Client: How does a small binder grip a helical surface where leucines and aromatic rings lie among positively charged side chains? That is the problem posed by this site on a CopG family ribbon-helix-helix protein from Dokdonella soli.

The target sequence is: MSTVNDETKTDRLTLRLPSHDLERLRELARRRQMDVAALGREAIRAFLDGTDPQAGQDRLTTELRGVIREHADRVIERHEQTTHALIAALRRKFSTYSKTWRAIRA

The starting minibinder, 76 residues long, is: SRREALRRAHDDFMRAGDEYFREVDRNGPASPAASQRLLDAALRALRDLRRAGAPPEEIDQIEDFIEALRKVMRAS

Predicted complex (target, then binder):
Amino acid sequence: MSTVNDETKTDRLTLRLPSHDLERLRELARRRQMDVAALGREAIRAFLDGTDPQAGQDRLTTELRGVIREHADRVIERHEQTTHALIAALRRKFSTYSKTWRAIRA
Amino acid sequence: SRREALRRAHDDFMRAGDEYFREVDRNGPASPAASQRLLDAALRALRDLRRAGAPPEEIDQIEDFIEALRKVMRAS
């Protein structure tokens, strides 16, 4: 109950399918290496988008923008971590050089 | 003398490094100007070490530092 799904409003739909159709759906999900329920949701989404092409286009655009934003955020976070690590390494090299130089002077 | 020239190059490089890391401590990434000053001091130290016939180990150390600094500057 207290999962990511709590933040996304969902309702349940239960369907009964002819056994042959269910078998075909399971085989397709296995081929695509995805959960049967996920494939079903994708298929329903594709049908809904097909019956309203403008809504389908708008949804795709929104999803793409979200993916790009998440990727950009992750790149920025990794860049900041990388920059901090590079600066820390630079400081260590500077300290090592200083110690080496002093040893040579002696 | 060679010893005095090396000492001066080392002191100049250390001064630039101290200024650079003081900025890092104060502001996060150092300014482009502080980065360039440190790079220039490192390059002068490398040149003077090479001219003085410094051991390969010393040359490698400062070359490694310069490469690391260039990585930081590209990331910034």

Consultant: It has to cover the greasy groups while accommodating the polar ones beside them. The complex structures and the binding effects judged from them are all computed, not measured.

Client: What does R7E do, in the binder's first helix?

Consultant: It is expected to help. Binder Arg7 sits near target Arg105, placing two positive charges together. Glu7 only grazes target Trp101, so the benefit probably comes from relieving repulsion. This mutant becomes the parent, the best design so far, on which further mutations are made and against which they are compared.

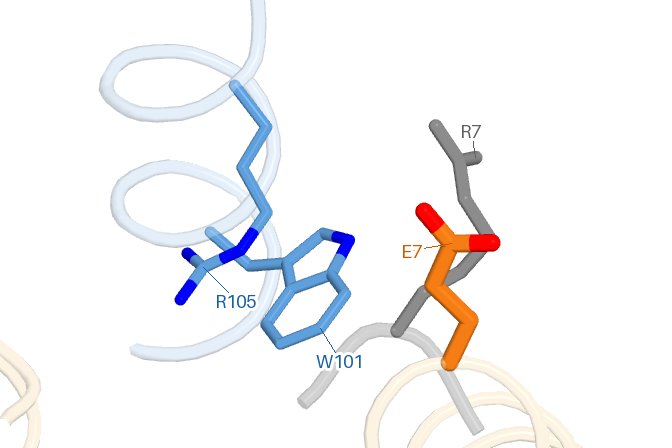
R7E near target Trp101 and Arg105, with the old side chain gray, the new one orange and target residues blue. Dashes in these pictures mark polar contacts in a single prediction; the text counts only contacts that most of the models share.

Client: What about H10N in helix 1, with E57Q and F65N in helix 3?

Consultant: Predicted binding is about unchanged, so the parent stays. Binder His10 hydrogen-bonds to target Trp101, whereas Asn10 bonds to Tyr97 and lies against both rings. Gln57 eases away from target Thr100, and Asn65 exchanges hydrophobic contacts for hydrogen bonds to the target backbone. These trades may roughly balance.

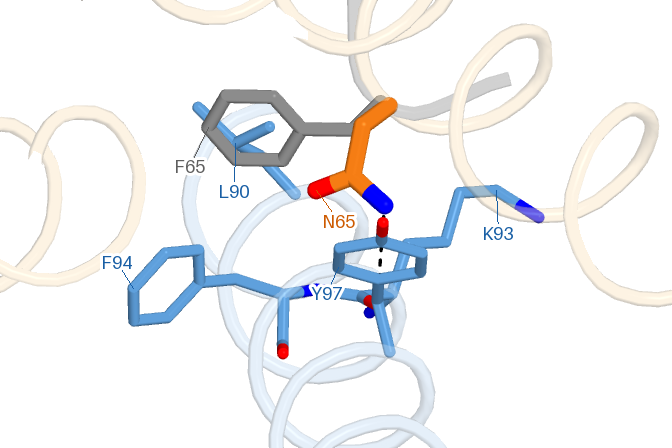
F65N with target Leu90, Lys93, Phe94 and Tyr97.

Client: And Q61E, in helix 3?

Consultant: That mutant ranks lower. Binder Gln61 rests against target Thr96, Tyr97 and Thr100 and hydrogen-bonds to Thr100, while Glu61 keeps only the tyrosine contact. Glutamate has a similar shape, but it is charged and lacks the amide's hydrogen-bond donor, which likely suits this spot less well.

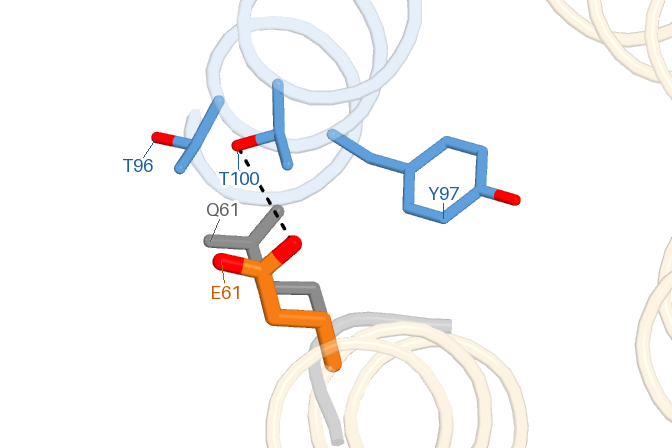
Q61E with target Thr96, Tyr97 and Thr100.

Client: How does F65N fare by itself?

Consultant: The predicted effect is neutral. Binder Phe65 touches target Leu90, Lys93 and Phe94. Asn65 stays against Lys93 and hydrogen-bonds to the backbone of Lys93 and Phe94, while binder Ala68 picks up Leu90. Together these seem to compensate for the ring, but the mutation is not kept.

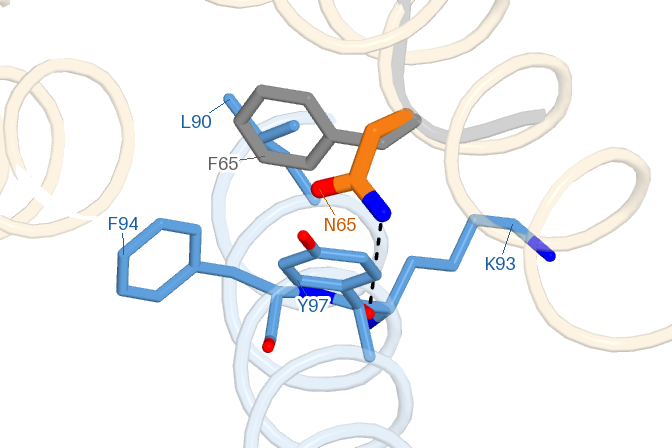
F65N beside target Leu90, Lys93, Phe94 and Tyr97.

Client: What happens with R47K, in helix 2?

Consultant: It ranks about level with the parent. Neither arginine nor lysine makes a lasting contact with the target here, and the positive charge is preserved, so the interface presumably sees little difference.

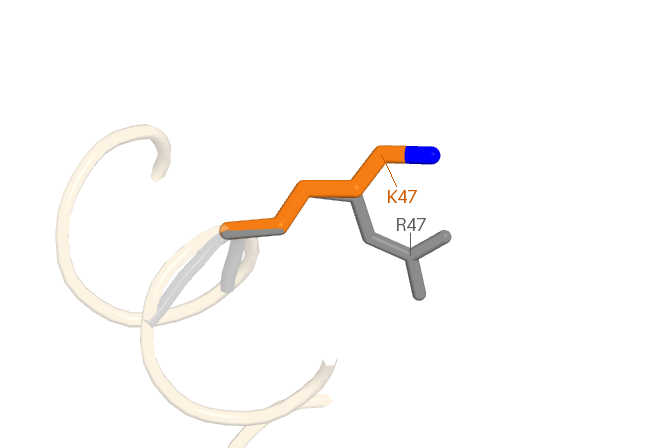
R47K, with no target residue near enough to be drawn.

Client: How about F13I, in helix 1?

Consultant: Predicted binding is reduced. Binder Phe13 meets two target rings, Phe94 and Tyr97, and Ile13 reaches only Tyr97. Both side chains are hydrophobic, so the likely issue is shape: a short, branched group cannot span what a broad, flat ring does.

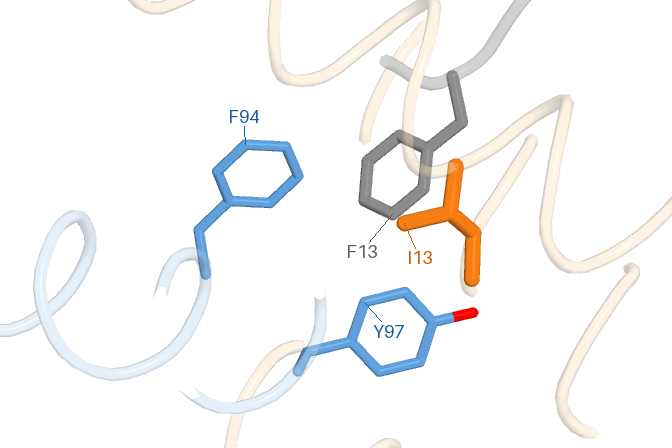
F13I with target Phe94 and Tyr97.

Client: What does H10M do?

Consultant: It is expected to hurt. Binder Met10 lies against target Tyr97 and Trp101 but gives up histidine's hydrogen bond to Trp101. Since the mutant containing Asn10 has a hydrogen bond here and holds its rank, a polar link may matter more than added nonpolar contact.

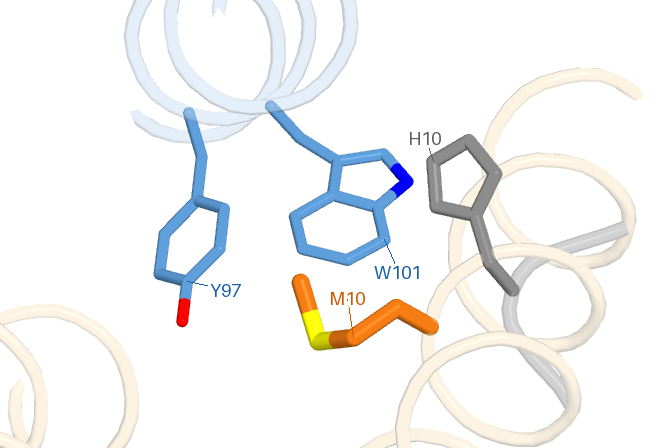
H10M with target Tyr97 and Trp101.

Client: Suppose F21L in helix 1 comes with Q61M and K71L in helix 3.

Consultant: That is expected to be a much weaker binder. Leu21 retains target Arg91 and Phe94 but loses the phenylalanine's contact with Leu90. Met61 keeps glutamine's neighbors without the hydrogen bond to target Thr100. Binder position 71 just brushes target Leu86 either way. The lost bond is a plausible contributor, though no mutation can be blamed individually.

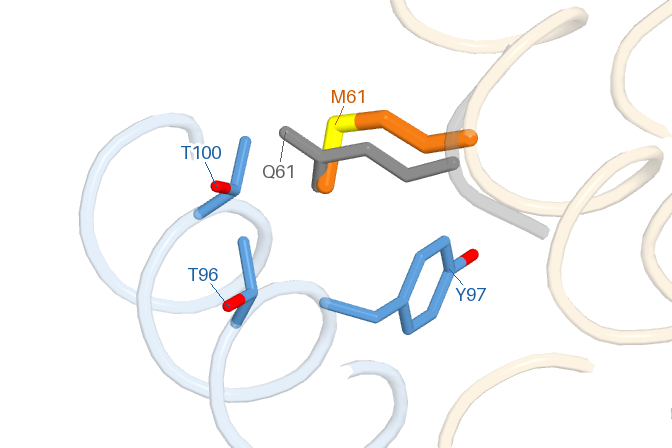
Q61M with target Thr96, Tyr97 and Thr100.

Client: And E57Q alone?

Consultant: Predicted binding is essentially unchanged. Binder Glu57 and Gln57 both lean on target Thr100, suggesting that this contact does not need a negative charge. The parent still carries only R7E.

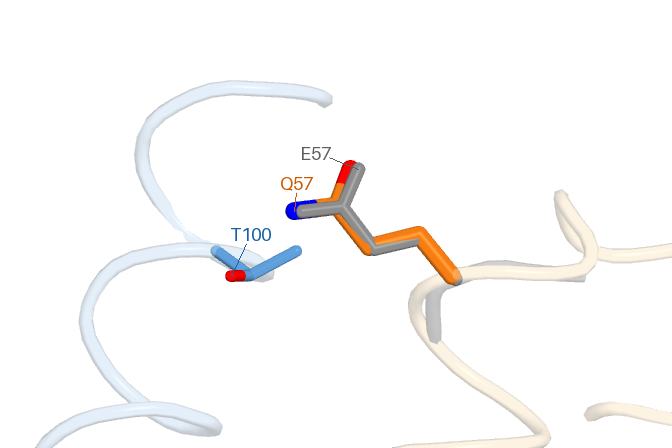
E57Q with target Thr100.

Client: What is the effect of M14L, in helix 1?

Consultant: The predicted effect is negative. Binder Met14 contacts target Phe94 and Tyr97, and Leu14 adds Ser98 and Trp101. Elsewhere, however, binder Leu6, Leu49 and Pro55 lose target Trp101, Tyr97 and Ile104, respectively. A branched side chain may shift the fit where flexible methionine adapts, so local gains can mislead.

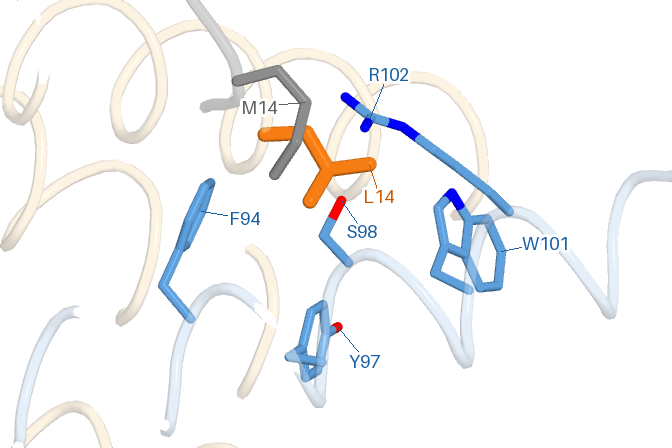
M14L with target Phe94, Tyr97, Ser98, Trp101 and Arg102.

Client: What about A75S, near the end of helix 3?

Consultant: The mutant ranks about the same. Binder Ala75 has a backbone hydrogen bond with target His79, whereas Ser75 only skims His79, Thr83 and Leu86. The added hydroxyl apparently finds no useful partner.

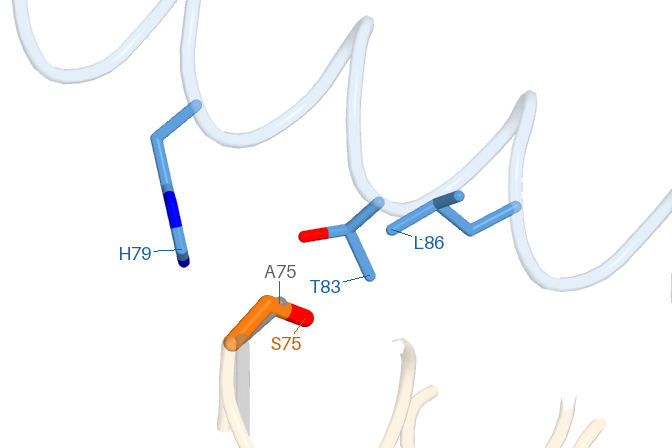
A75S with target His79, Thr83 and Leu86.

Client: And V72A, in the same helix?

Consultant: It is expected neither to help nor to hurt. Binder Val72 sits against target Leu86 and Ile87, while the smaller Ala72 makes only glancing contact with Leu86 and Leu90. Binder Tyr20 takes up Ile87, which may offset the loss.

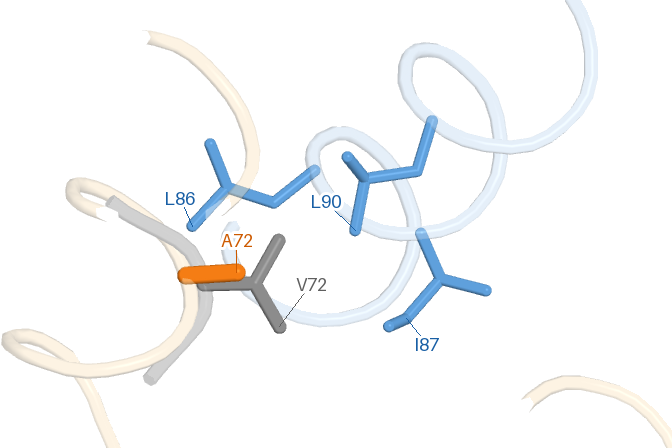
V72A with target Leu86, Ile87 and Leu90.

Client: How does F21N come out?

Consultant: Predicted binding holds about steady. Binder Phe21 covers target Leu90, Arg91 and Phe94. Asn21 keeps only Arg91 but hydrogen-bonds to it, and binder Val24 and Val72 gain Arg91 and Leu90, respectively. A polar bond and help from the neighbors seem able to stand in for this ring.

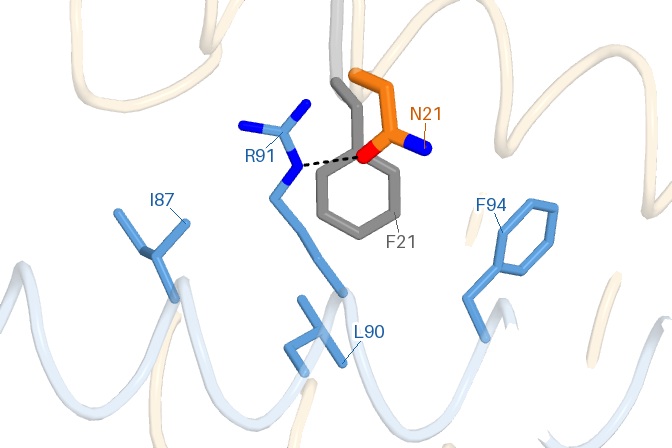
F21N with target Ile87, Leu90, Arg91 and Phe94.

Client: What does H10I give?

Consultant: A design expected to be a weaker binder. Ile10 still touches target Trp101, but its side chain cannot hydrogen-bond as histidine's does. As with methionine, binder Leu6, Leu49 and Pro55 also lose contacts. Both results suggest that a polar group here helps seat the binder.

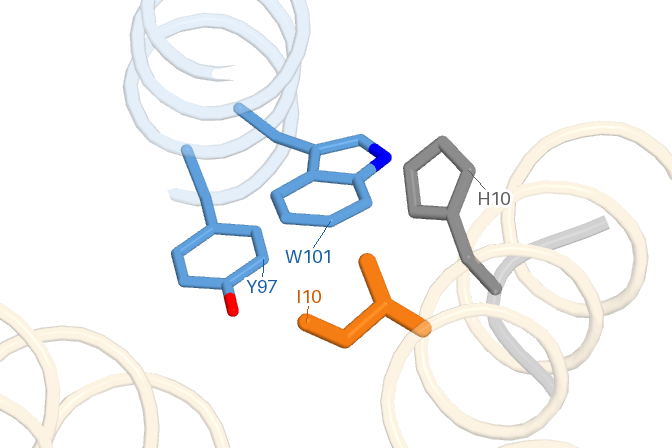
H10I with target Tyr97 and Trp101.

Client: What if M14I, F21Y and Q61N are combined?

Consultant: Predicted binding is greatly reduced. Binder Ile14 adds target Ser98 to methionine's contacts, and Tyr21 loses target Leu90 while hydrogen-bonding to the backbone of Ile87 and Arg91. Asn61, one carbon shorter than glutamine, has no stable hold on the target. Lost reach at 61 and branching at 14 would fit the earlier mutants, but their shares cannot be separated.

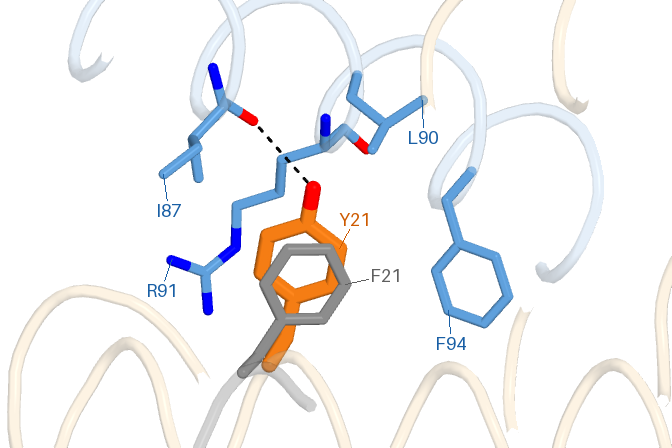
F21Y with target Ile87, Leu90, Arg91 and Phe94.

Client: How about Y20H, in helix 1?

Consultant: There is little predicted effect. Binder Tyr20 rests on target Leu90, which His20 hardly reaches. Binder Val72 gains contact with that leucine, perhaps keeping it covered.

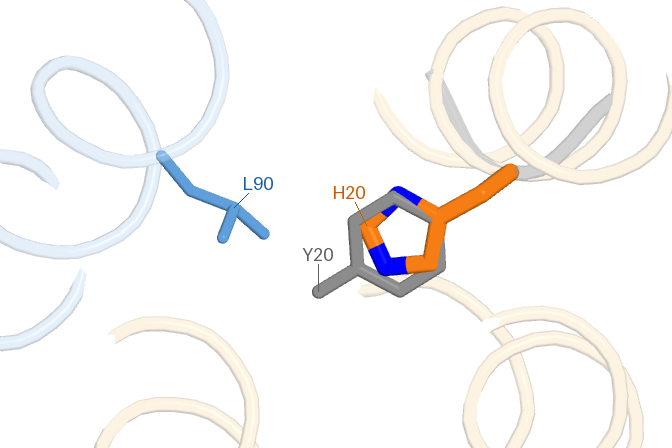
Y20H with target Leu90.

Client: What about L6A in helix 1, together with F65N and A75M?

Consultant: Predicted binding is improved, and this mutant becomes the parent. Binder Ala6 largely gives up leucine's contact with target Trp101, and Asn65 again bonds to the backbone of target Lys93 and Phe94. Met75 keeps the backbone bond with target His79 and extends across His79, Thr82 and Leu86. With F65N neutral alone, that added coverage is an attractive explanation, but L6A or the combination could also be responsible.

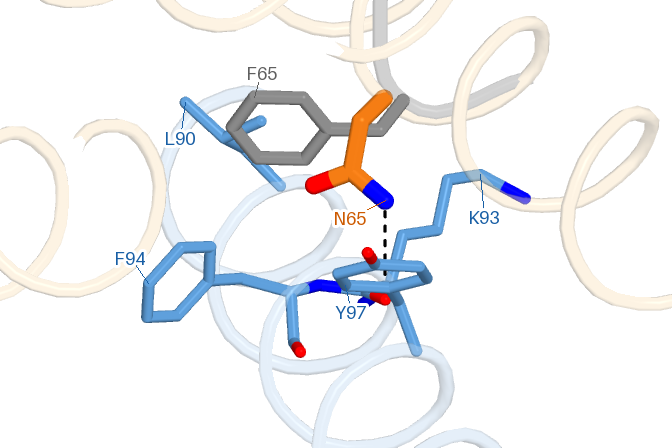
F65N among target Leu90, Lys93, Phe94 and Tyr97.

Client: On that parent, what do D25E in helix 1 and E57K and I62K in helix 3 do?

Consultant: The predicted effect is strongly negative. Binder Glu25 preserves aspartate's salt bridge with target Arg91, Lys57 leaves target Thr100, and Lys62 replaces isoleucine against target Tyr97. Binder Met14 and Leu49 both lose that tyrosine. Adding lysines opposite a positive surface, one in a hydrophobic cluster, is probably costly, although none of these mutations is isolated.

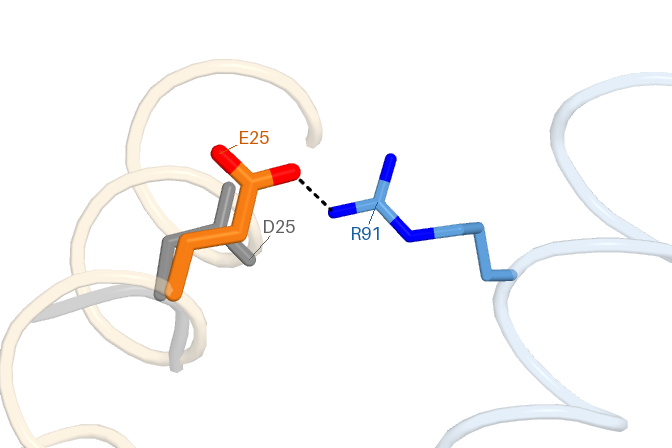
D25E with target Arg91.

Client: Which design is best overall?

Consultant: The one carrying L6A, R7E, F65N and A75M. It is expected to be a much stronger binder than the starting design, and its interface is predicted with confidence.

Its sequence is: SRREAAERAHDDFMRAGDEYFREVDRNGPASPAASQRLLDAALRALRDLRRAGAPPEEIDQIEDNIEALRKVMRMS

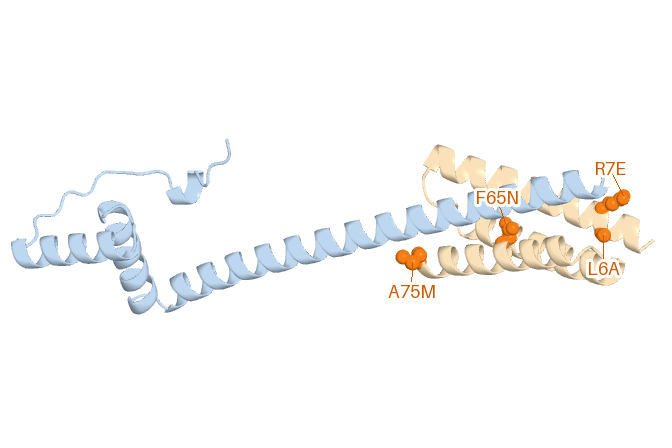
The final complex, with the target pale blue, the binder pale orange and side chains that differ from the start as orange spheres.

Client: So what does this target want from a binder?

Consultant: The predictions favor a close fit around target Phe94, Tyr97 and Trp101. On the binder, that means an aromatic ring at 13, flexible methionine at 14 and a hydrogen-bonding side chain such as histidine at 10, supported by hydrophobic Leu49 and Ile62. Glutamine is favored at 61, where it reaches target Thr100; every mutant replacing it ranks lower.

Around that center, the preferred design is acidic: binder Glu7 replaces a like charge, while Asp25 and Glu58 pair with target Arg91 and Arg105. Methionine at binder position 75 extends the interface, though its support comes only in combination. Positions 21 and 65 accept either phenylalanine or a hydrogen-bonding asparagine, and 20, 47 and 72 tolerate the substitutions tried.

The predictions argue against adding positive charge facing this site, putting a purely nonpolar side chain at 10, or treating the hydrophobic residues at 13 and 14 as interchangeable with branched ones.